The binder covers a largely hydrophobic surface on a DUF1653 domain-containing protein from the TACK group of archaea. This surface takes in a helix near the N-terminus, nonpolar side chains from several strands, and a loop bearing two aromatic rings, with charged residues around the rim. The binder is a 120-residue nanobody.

Target sequence: MTEDKFKNEKIKLTPETGFNLVGMDYFAEPGNQLYLVEHFEMYQDALNAKKDRKNPDEYFVLYKGTGEEFFCR

Starting nanobody: QVQLQESGGGSVQAGGSLRLSCVASGSTSGIKLMDWYRQAPGKQRELVAGIKRDGGTKYGDFVKGRFTISRDNAKNTVYLQMDSLKPEDTAVYYCAARVLRGGIYLETYWGHGTQVTVSS

Computed backbone of the complex, before any changes:
Amino acid sequence: MTEDKFKNEKIKLTPETGFNLVGMDYFAEPGNQLYLVEHFEMYQDALNAKKDRKNPDEYFVLYKGTGEEFFCR
Amino acid sequence: QVQLQESGGGSVQAGGSLRLSCVASGSTSGIKLMDWYRQAPGKQRELVAGIKRDGGTKYGDFVKGRFTISRDNAKNTVYLQMDSLKPEDTAVYYCAARVLRGGIYLETYWGHGTQVTVSS
Repeated sequence: MTEDKFKNEKIKLTPETGFNLVGMDYFAEPGNQLYLVEHFEMYQDALNAKKDRKNPDEYFVLYKGTGEEFFCR
Repeated sequence: QVQLQESGGGSVQAGGSLRLSCVASGSTSGIKLMDWYRQAPGKQRELVAGIKRDGGTKYGDFVKGRFTISRDNAKNTVYLQMDSLKPEDTAVYYCAARVLRGGIYLETYWGHGTQVTVSS
């Protein structure tokens, strides 16, 4: 199931601490669409890096929320 | 949900041209990419062409400039112009839309396909 592969990608790229800026390659197949751009210790730094991208919509900030939940801005 | 309707398929002689259209309807605001795939009998489905909302494109290796994907943003429609058609292009052509949902969830919707037949 494509949703399960995508969930596994998000889990794999969610850091135990801090914040990961993650890009999405919309042309790639499920399970291989997300990629790490950079890790940040501060949320605002990750958010600024996303906003500075040419296509910010293709980037997400992943971080450990309450439990296993994923947050995106 | 997203519904996709393909049109423009048919039969043509080798060397001829066809133009496929795919109209997306329903909850279309989250569509980030629309693409064309094809599947010939006994073969695996393969990417023909895709176009992102911002205009970025990708083509399958076999296309080699013979096909051109384009879009009309206002109509939620993508087109596949197929020129210099060969018998090996005979396949069912499927439109797909990739939709970003909340929570960083990318969902793919498929059309029902349109037959393209190229005779020698």

Residues are numbered sequentially along each chain, not by an antibody scheme. Every structure and binding outcome here is computed, and none has been measured.

At the start, the nanobody's CDR1 and CDR2 gather around the target's Tyr26 and Phe27, while CDR3 lies across the target's Phe6, Met24 and Phe60. Each round mutates the working design, the best so far, and is compared with it.

## Round 1: Gly56Ile, Gly102Pro and Ile104Phe

In CDR2, Gly56 grazes the target's Phe27. In CDR3, Gly102 has no lasting contact, while Ile104 rests against the target's Phe6, Lys10, Phe60, Leu62 and Cys72. The variant has higher predicted affinity and becomes the working design.

Phe104 lies against the target's Phe60 and Cys72 and hydrogen-bonds to the backbone of its Lys10, although the binder's Leu100 loses Phe60. Ile56 touches the target only lightly, and Pro102 makes no steady contact. An aromatic ring may suit this nonpolar hollow, and proline may stiffen the loop, but the three effects cannot be separated.

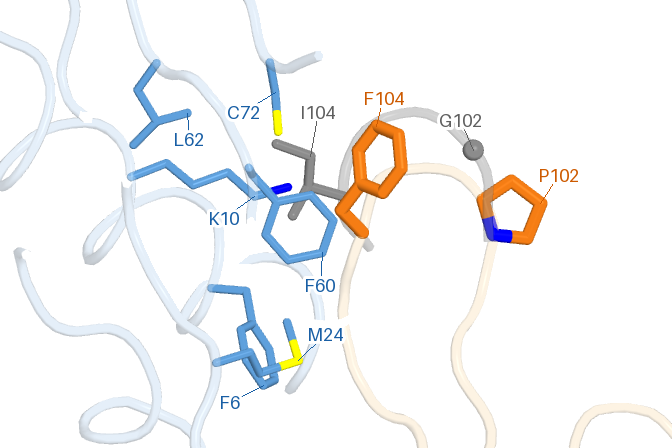
Ile104Phe and Gly102Pro near the target's Phe6, Lys10, Phe60 and Cys72, with old side chains gray, new ones orange and target residues blue. Each close-up shows one of several predicted models, with close polar atoms joined by dashes; the text goes by what most predictions agree on, which may be fewer bonds.

## Round 2: Gly30Leu and Arg98Lys

Gly30 in CDR1 has no stable contact, and Arg98 in CDR3 brushes the target's Tyr26 and Ala28. If both mutations are applied, binding is predicted to stay about flat, so neither is kept.

Lys98 hydrogen-bonds to the backbone of the target's Tyr26, while Leu30 finds no partner. One new hydrogen bond may barely repay the water it displaces.

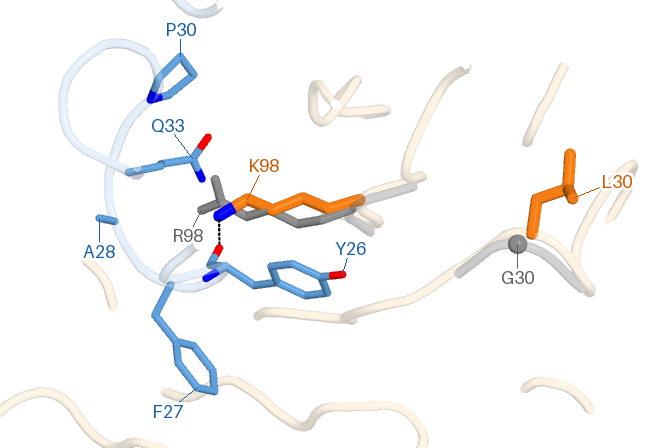
Arg98Lys and Gly30Leu, shown with the target's Tyr26, Phe27 and Ala28.

## Round 3: Tyr105Val

Tyr105 in CDR3 leans on Thr2, Glu3 and Phe6 of the target's helix. The variant's modelled binding outperforms the working design, and Val105 is carried forward.

Valine only skims the target's Phe6 and Lys10, but its neighbors shift. The binder's Phe104 gains contact with both residues, and Leu100 regains the target's Phe60 while losing Met24. Hydrogen bonds from the binder's Asp54 and Gly103 also disappear. Since this mutation stands alone, the gain belongs to it: the smaller side chain probably lets Phe104 settle more fully into the hollow.

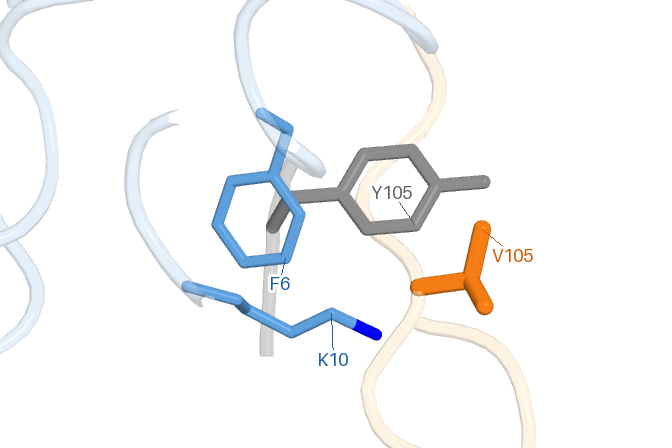
Tyr105Val beside the target's Phe6 and Lys10, with the old binder laid onto the new pose.

## Round 4: Ile51Arg, Lys58Gln and Val105Tyr

In CDR2, Ile51 grazes the target's Phe27 and Lys58 lies against it. Val105 lightly touches the target's helix. The prediction marks this set as strongly affinity-reducing, and it is dropped.

The variant cannot be placed reliably on the target. Restoring tyrosine reverses the previous gain, and arginine puts a charge where a side chain usually faces the nanobody's core. Either could contribute.

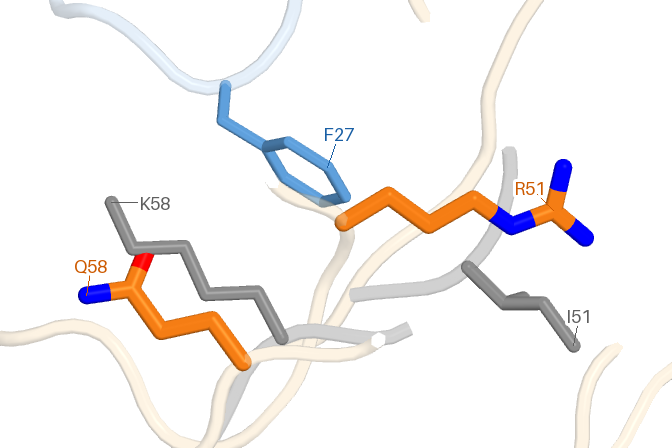
Ile51Arg and Lys58Gln near the target's Phe27, with the variant laid onto the earlier design's pose.

## Round 5: Ile56Leu

Ile56 sits at the edge of the target's Phe27. The leucine variant has similar predicted affinity, so isoleucine stays.

Leu56 makes the same glancing contact. This peripheral position seems indifferent to where the side chain branches.

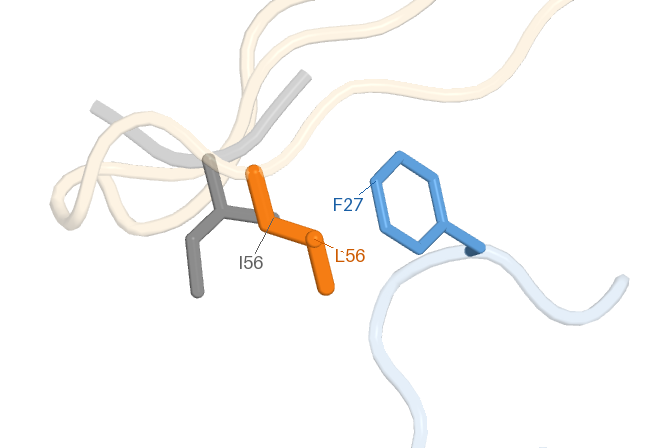
Ile56Leu next to the target's Phe27.

## Round 6: Gly50Lys and Lys52Glu

Gly50 in CDR2 just reaches the target's Phe27. Lys52 lies along that ring and forms a salt bridge with the target's Glu58. With both mutations, binding is expected to fall sharply, and the working design stands.

No dependable complex emerges. Glutamate at 52 would turn an attraction to Glu58 into repulsion, and lysine at 50 may crowd the space for Phe27.

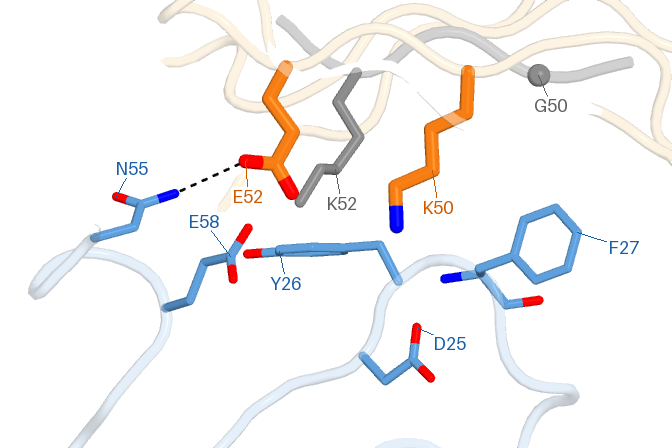
Lys52Glu and Gly50Lys, shown with the target's Tyr26, Phe27 and Glu58.

## Round 7: Leu33Ile, Lys52Arg and Glu107Arg

Leu33 in CDR1 contacts the target's Tyr26 and Phe27, Lys52 bridges to the target's Glu58, and Glu107 in CDR3 has no steady partner. In the model, this variant badly underperforms the working design and is set aside.

Ile33 and Arg52 keep their predecessors' contacts, and Arg107 adds a salt bridge to the target's Glu3. The contacts do not explain the loss, a reminder that conservative swaps and an extra ion pair guarantee nothing.

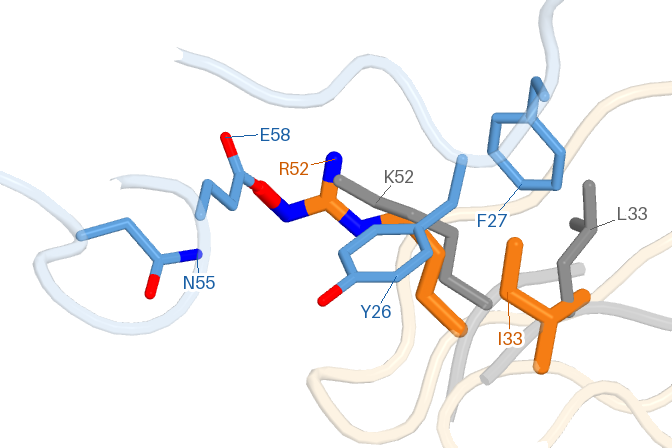
Lys52Arg and Leu33Ile near the target's Tyr26, Phe27 and Glu58.

## Round 8: Lys52Ile and Leu106Thr

Lys52 pairs with the target's Glu58, and Leu106 in CDR3 nestles among the target's Phe6, Met24 and Tyr26. These mutations are predicted to be severely affinity-reducing and are not kept.

The binding mode becomes uncertain. Isoleucine cannot form the salt bridge, and the shorter, more polar threonine would probably fill leucine's nonpolar site poorly.

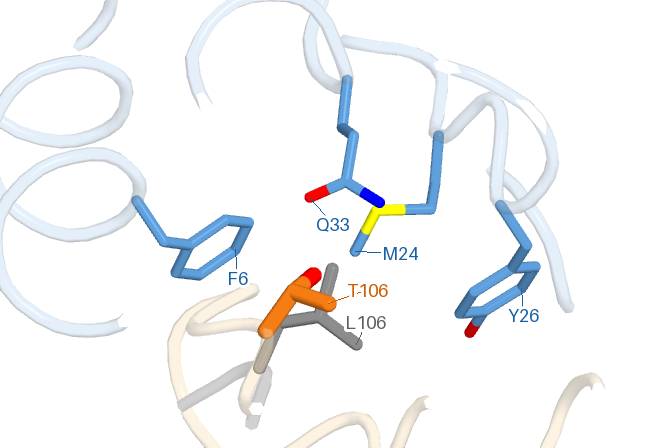
Leu106Thr among the target's Phe6, Met24 and Tyr26, with the variant laid onto the earlier design's pose.

## Round 9: Phe104Trp and Leu106Phe

Phe104 is now surrounded by the target's Phe6, Lys10, Met24, Leu34, Phe60 and Leu62, with Leu106 occupying the adjoining site. The variant's computed affinity is far lower, and both original residues stay.

The model finds no convincing arrangement. Enlarging two nearby side chains may overfill a surface that is already closely fitted.

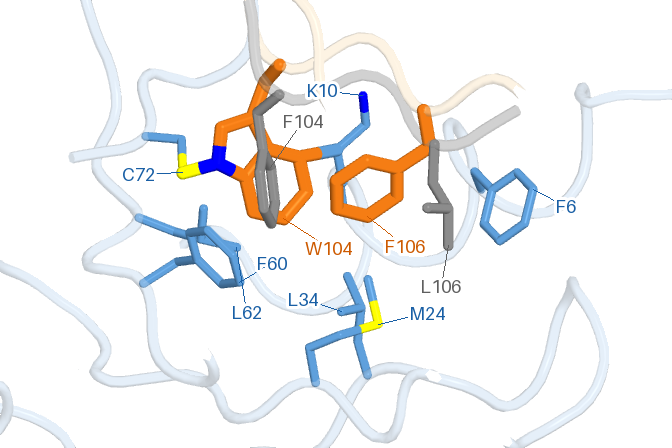
Phe104Trp and Leu106Phe with the target's Phe6, Met24, Leu34, Phe60 and Leu62.

## Round 10: Lys32Leu and Leu106Phe

Lys32 in CDR1 rests on the target's Tyr26, which Leu106 also contacts, along with Phe6 and Met24. If these mutations are made, predicted binding drops steeply, so they are discarded.

The complex is too uncertain to read contacts from. Phe106 appears in two successive losses, which suggests a poor fit, though removing the charge at 32 could also matter.

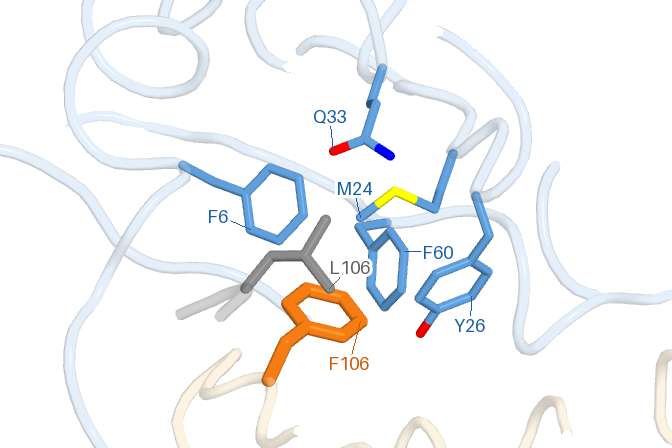
Leu106Phe near the target's Phe6, Met24 and Tyr26.

## Round 11: Gly50Tyr, Arg98Val and Val105Asn

Gly50 borders the target's Phe27, Arg98 now hydrogen-bonds to the backbone of the target's Tyr26, and Val105 skims the helix. The variant's modelled binding falls far short of the working design, which is retained.

No trustworthy placement results. Valine's side chain cannot replace arginine's hydrogen bond, and tyrosine at 50, like lysine earlier, may take up room that Phe27 needs. The role of Asn105 is unclear.

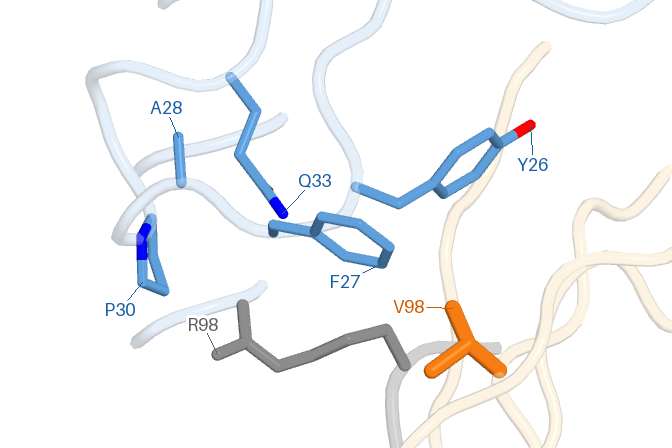
Arg98Val beside the target's Tyr26, Phe27 and Ala28.

## Round 12: Arg98Lys, Leu100Pro and Leu106Ile

Arg98 binds the target's Tyr26 backbone, Leu100 contacts its Phe60, and Leu106 sits among its Phe6, Met24 and Tyr26. The computed verdict is strongly affinity-reducing, and the set is left behind.

The docking is again unreliable. Lys98 was tolerated in round 2, so suspicion falls on the others: proline may distort CDR3, and isoleucine branches closer to the backbone than leucine does.

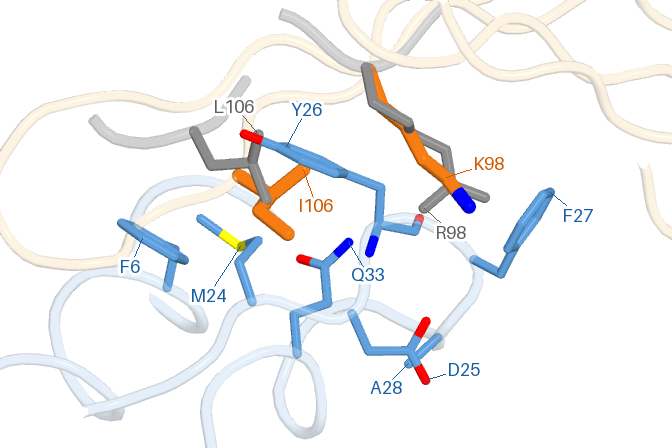
Leu106Ile and Arg98Lys near the target's Phe6, Met24 and Tyr26, with the variant laid onto the earlier design's pose.

## Round 13: Arg98Lys and Thr108Glu

Arg98 holds its hydrogen bond to the target's Tyr26 backbone, while Thr108 in CDR3 has no persistent contact. This variant has higher predicted affinity and becomes the working design.

Lys98 hydrogen-bonds to the backbone of both Tyr26 and Ala28 on the target. Glu108 lies against the target's Thr2 and hydrogen-bonds to it, and the binder's Lys52 gains contact with Tyr26. Lysine's amine suits exposed backbone carbonyls, and a negative charge is generally welcome near the start of a helix. Both may help, as neither is tested alone.

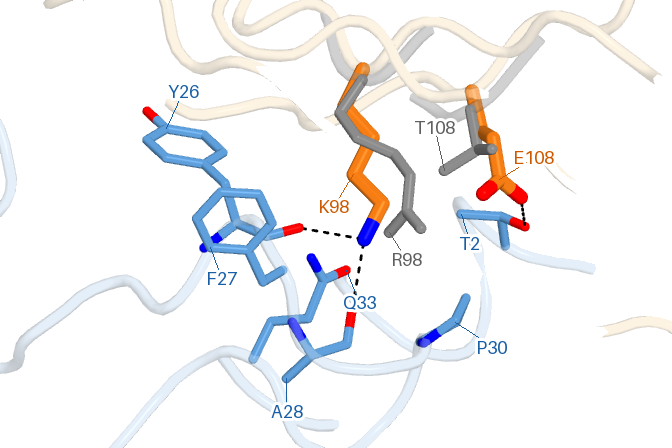
Arg98Lys and Thr108Glu with the target's Thr2, Tyr26 and Ala28.

## Round 14: Lys98Arg, Phe104Trp and Leu106Ile

Lys98 grips the backbone of the target's aromatic loop, Phe104 fills the hollow, and Leu106 covers the adjoining patch. With all three changed, binding is predicted to go down sharply, and none is adopted.

The model cannot settle on a complex. Arg98 was compatible with earlier working designs, so Trp104 and Ile106, each seen in a previous large loss, are the likelier causes.

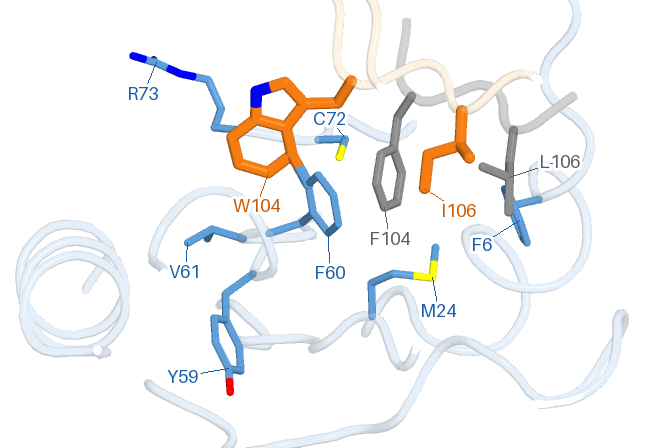
Phe104Trp and Leu106Ile, shown with the target's Phe6, Met24, Phe60 and Cys72.

## Round 15: Lys32Gln, Leu100Phe and Phe104Lys

Lys32 contacts the target's Tyr26, Leu100 contacts its Phe60, and Phe104 spans the hollow from Phe6 to Cys72. The variant's predicted binding greatly underperforms the working design, which stays.

Gln32 keeps the Tyr26 contact, and Phe100 spreads over the target's Phe6, Met24, Phe60 and Phe70. Lys104, however, merely brushes Phe6 and loses the hydrogen bond to the target's Lys10 backbone. A charged side chain probably avoids the nonpolar hollow, and the added contacts at 100 appear not to compensate.

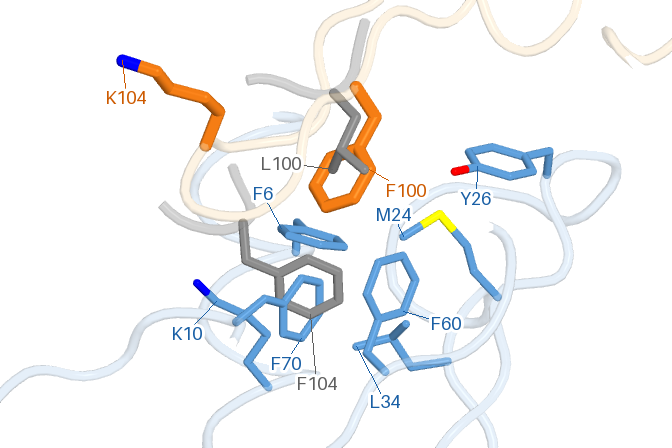
Phe104Lys and Leu100Phe near the target's Phe6, Met24, Phe60 and Phe70.

## Round 16: Leu33Ile, Lys52Phe and Lys98Trp

Leu33 and Lys52 both touch the target's Tyr26 and Phe27. Lys52 also pairs with the target's Glu58, and Lys98 bonds to the loop's backbone. The model classes the combination as heavily affinity-reducing, and it is not kept.

No well-defined complex is found. Bulky rings in place of both lysines would remove the salt bridge and disrupt the hydrogen bonds, and Ile33 may add to the loss.

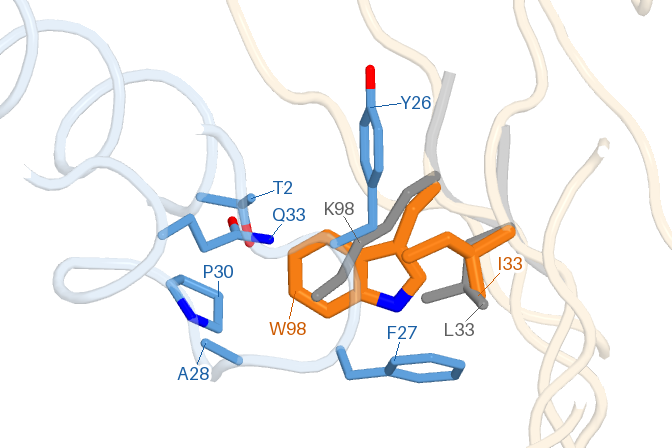
Lys98Trp and Leu33Ile near the target's Tyr26, Phe27 and Ala28, with the variant laid onto the earlier design's pose.

## Round 17: Lys32Arg

Lys32 lies against the target's Tyr26. The arginine variant has similar predicted affinity, so lysine remains.

Arg32 keeps that contact and adds hydrogen bonds to the target's Tyr26 and the backbone of its Asp57. The binder's Asp54 also bonds to the target's Asn55. These rim interactions probably compete with water and yield little net gain.

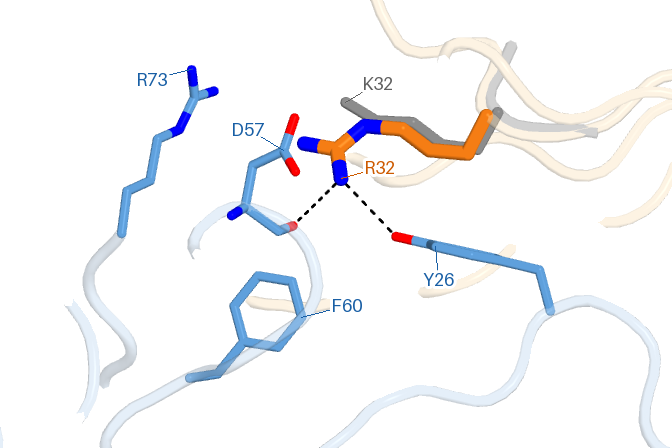
Lys32Arg beside the target's Tyr26 and Asp57.

## What the predictions favor

The best design overall comes from round 13 and carries Gly56Ile, Arg98Lys, Gly102Pro, Ile104Phe, Tyr105Val and Thr108Glu. Its predicted binding is far better than the starting nanobody's, though the modelled interface is only moderately certain.

Final nanobody: QVQLQESGGGSVQAGGSLRLSCVASGSTSGIKLMDWYRQAPGKQRELVAGIKRDGITKYGDFVKGRFTISRDNAKNTVYLQMDSLKPEDTAVYYCAAKVLRPGFVLEEYWGHGTQVTVSS

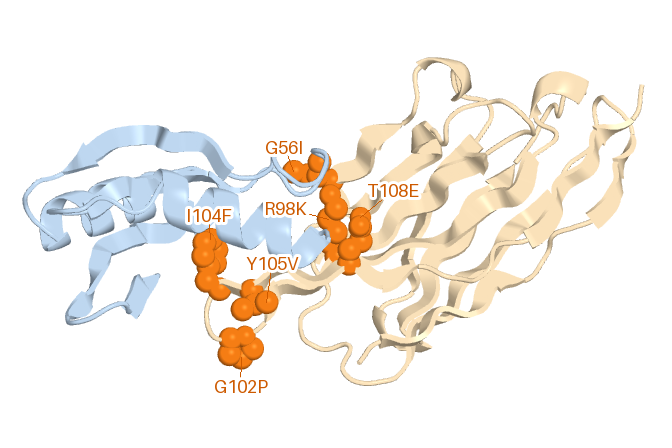
The final complex, with the target pale blue, the binder pale orange and side chains that differ from the start as orange spheres.

The predictions favor a closely fitted hydrophobic center in CDR3. The binder's Phe104 fills the hollow around the target's Phe6, Met24 and Phe60, flanked by leucines at 100 and 106. At binder position 105, the small valine is preferred to tyrosine.

Around the target's Tyr26 and Phe27, they favor Leu33 for nonpolar contact, Lys52 to pair with the target's Glu58, and Lys98 to reach the loop's backbone. The binder's Glu108 adds a polar contact with the target's Thr2. The rim is more forgiving, accepting lysine or arginine at binder position 32 and isoleucine or leucine at 56.

The changes to avoid are tryptophan or lysine at binder position 104, resizing or reshaping Leu106, replacing Lys52, bulk at 50, and nonpolar residues at 98. Each appears only alongside other mutations, so these warnings are inferences. Extra hydrogen bonds or salt bridges at the rim do not by themselves ensure better predicted binding.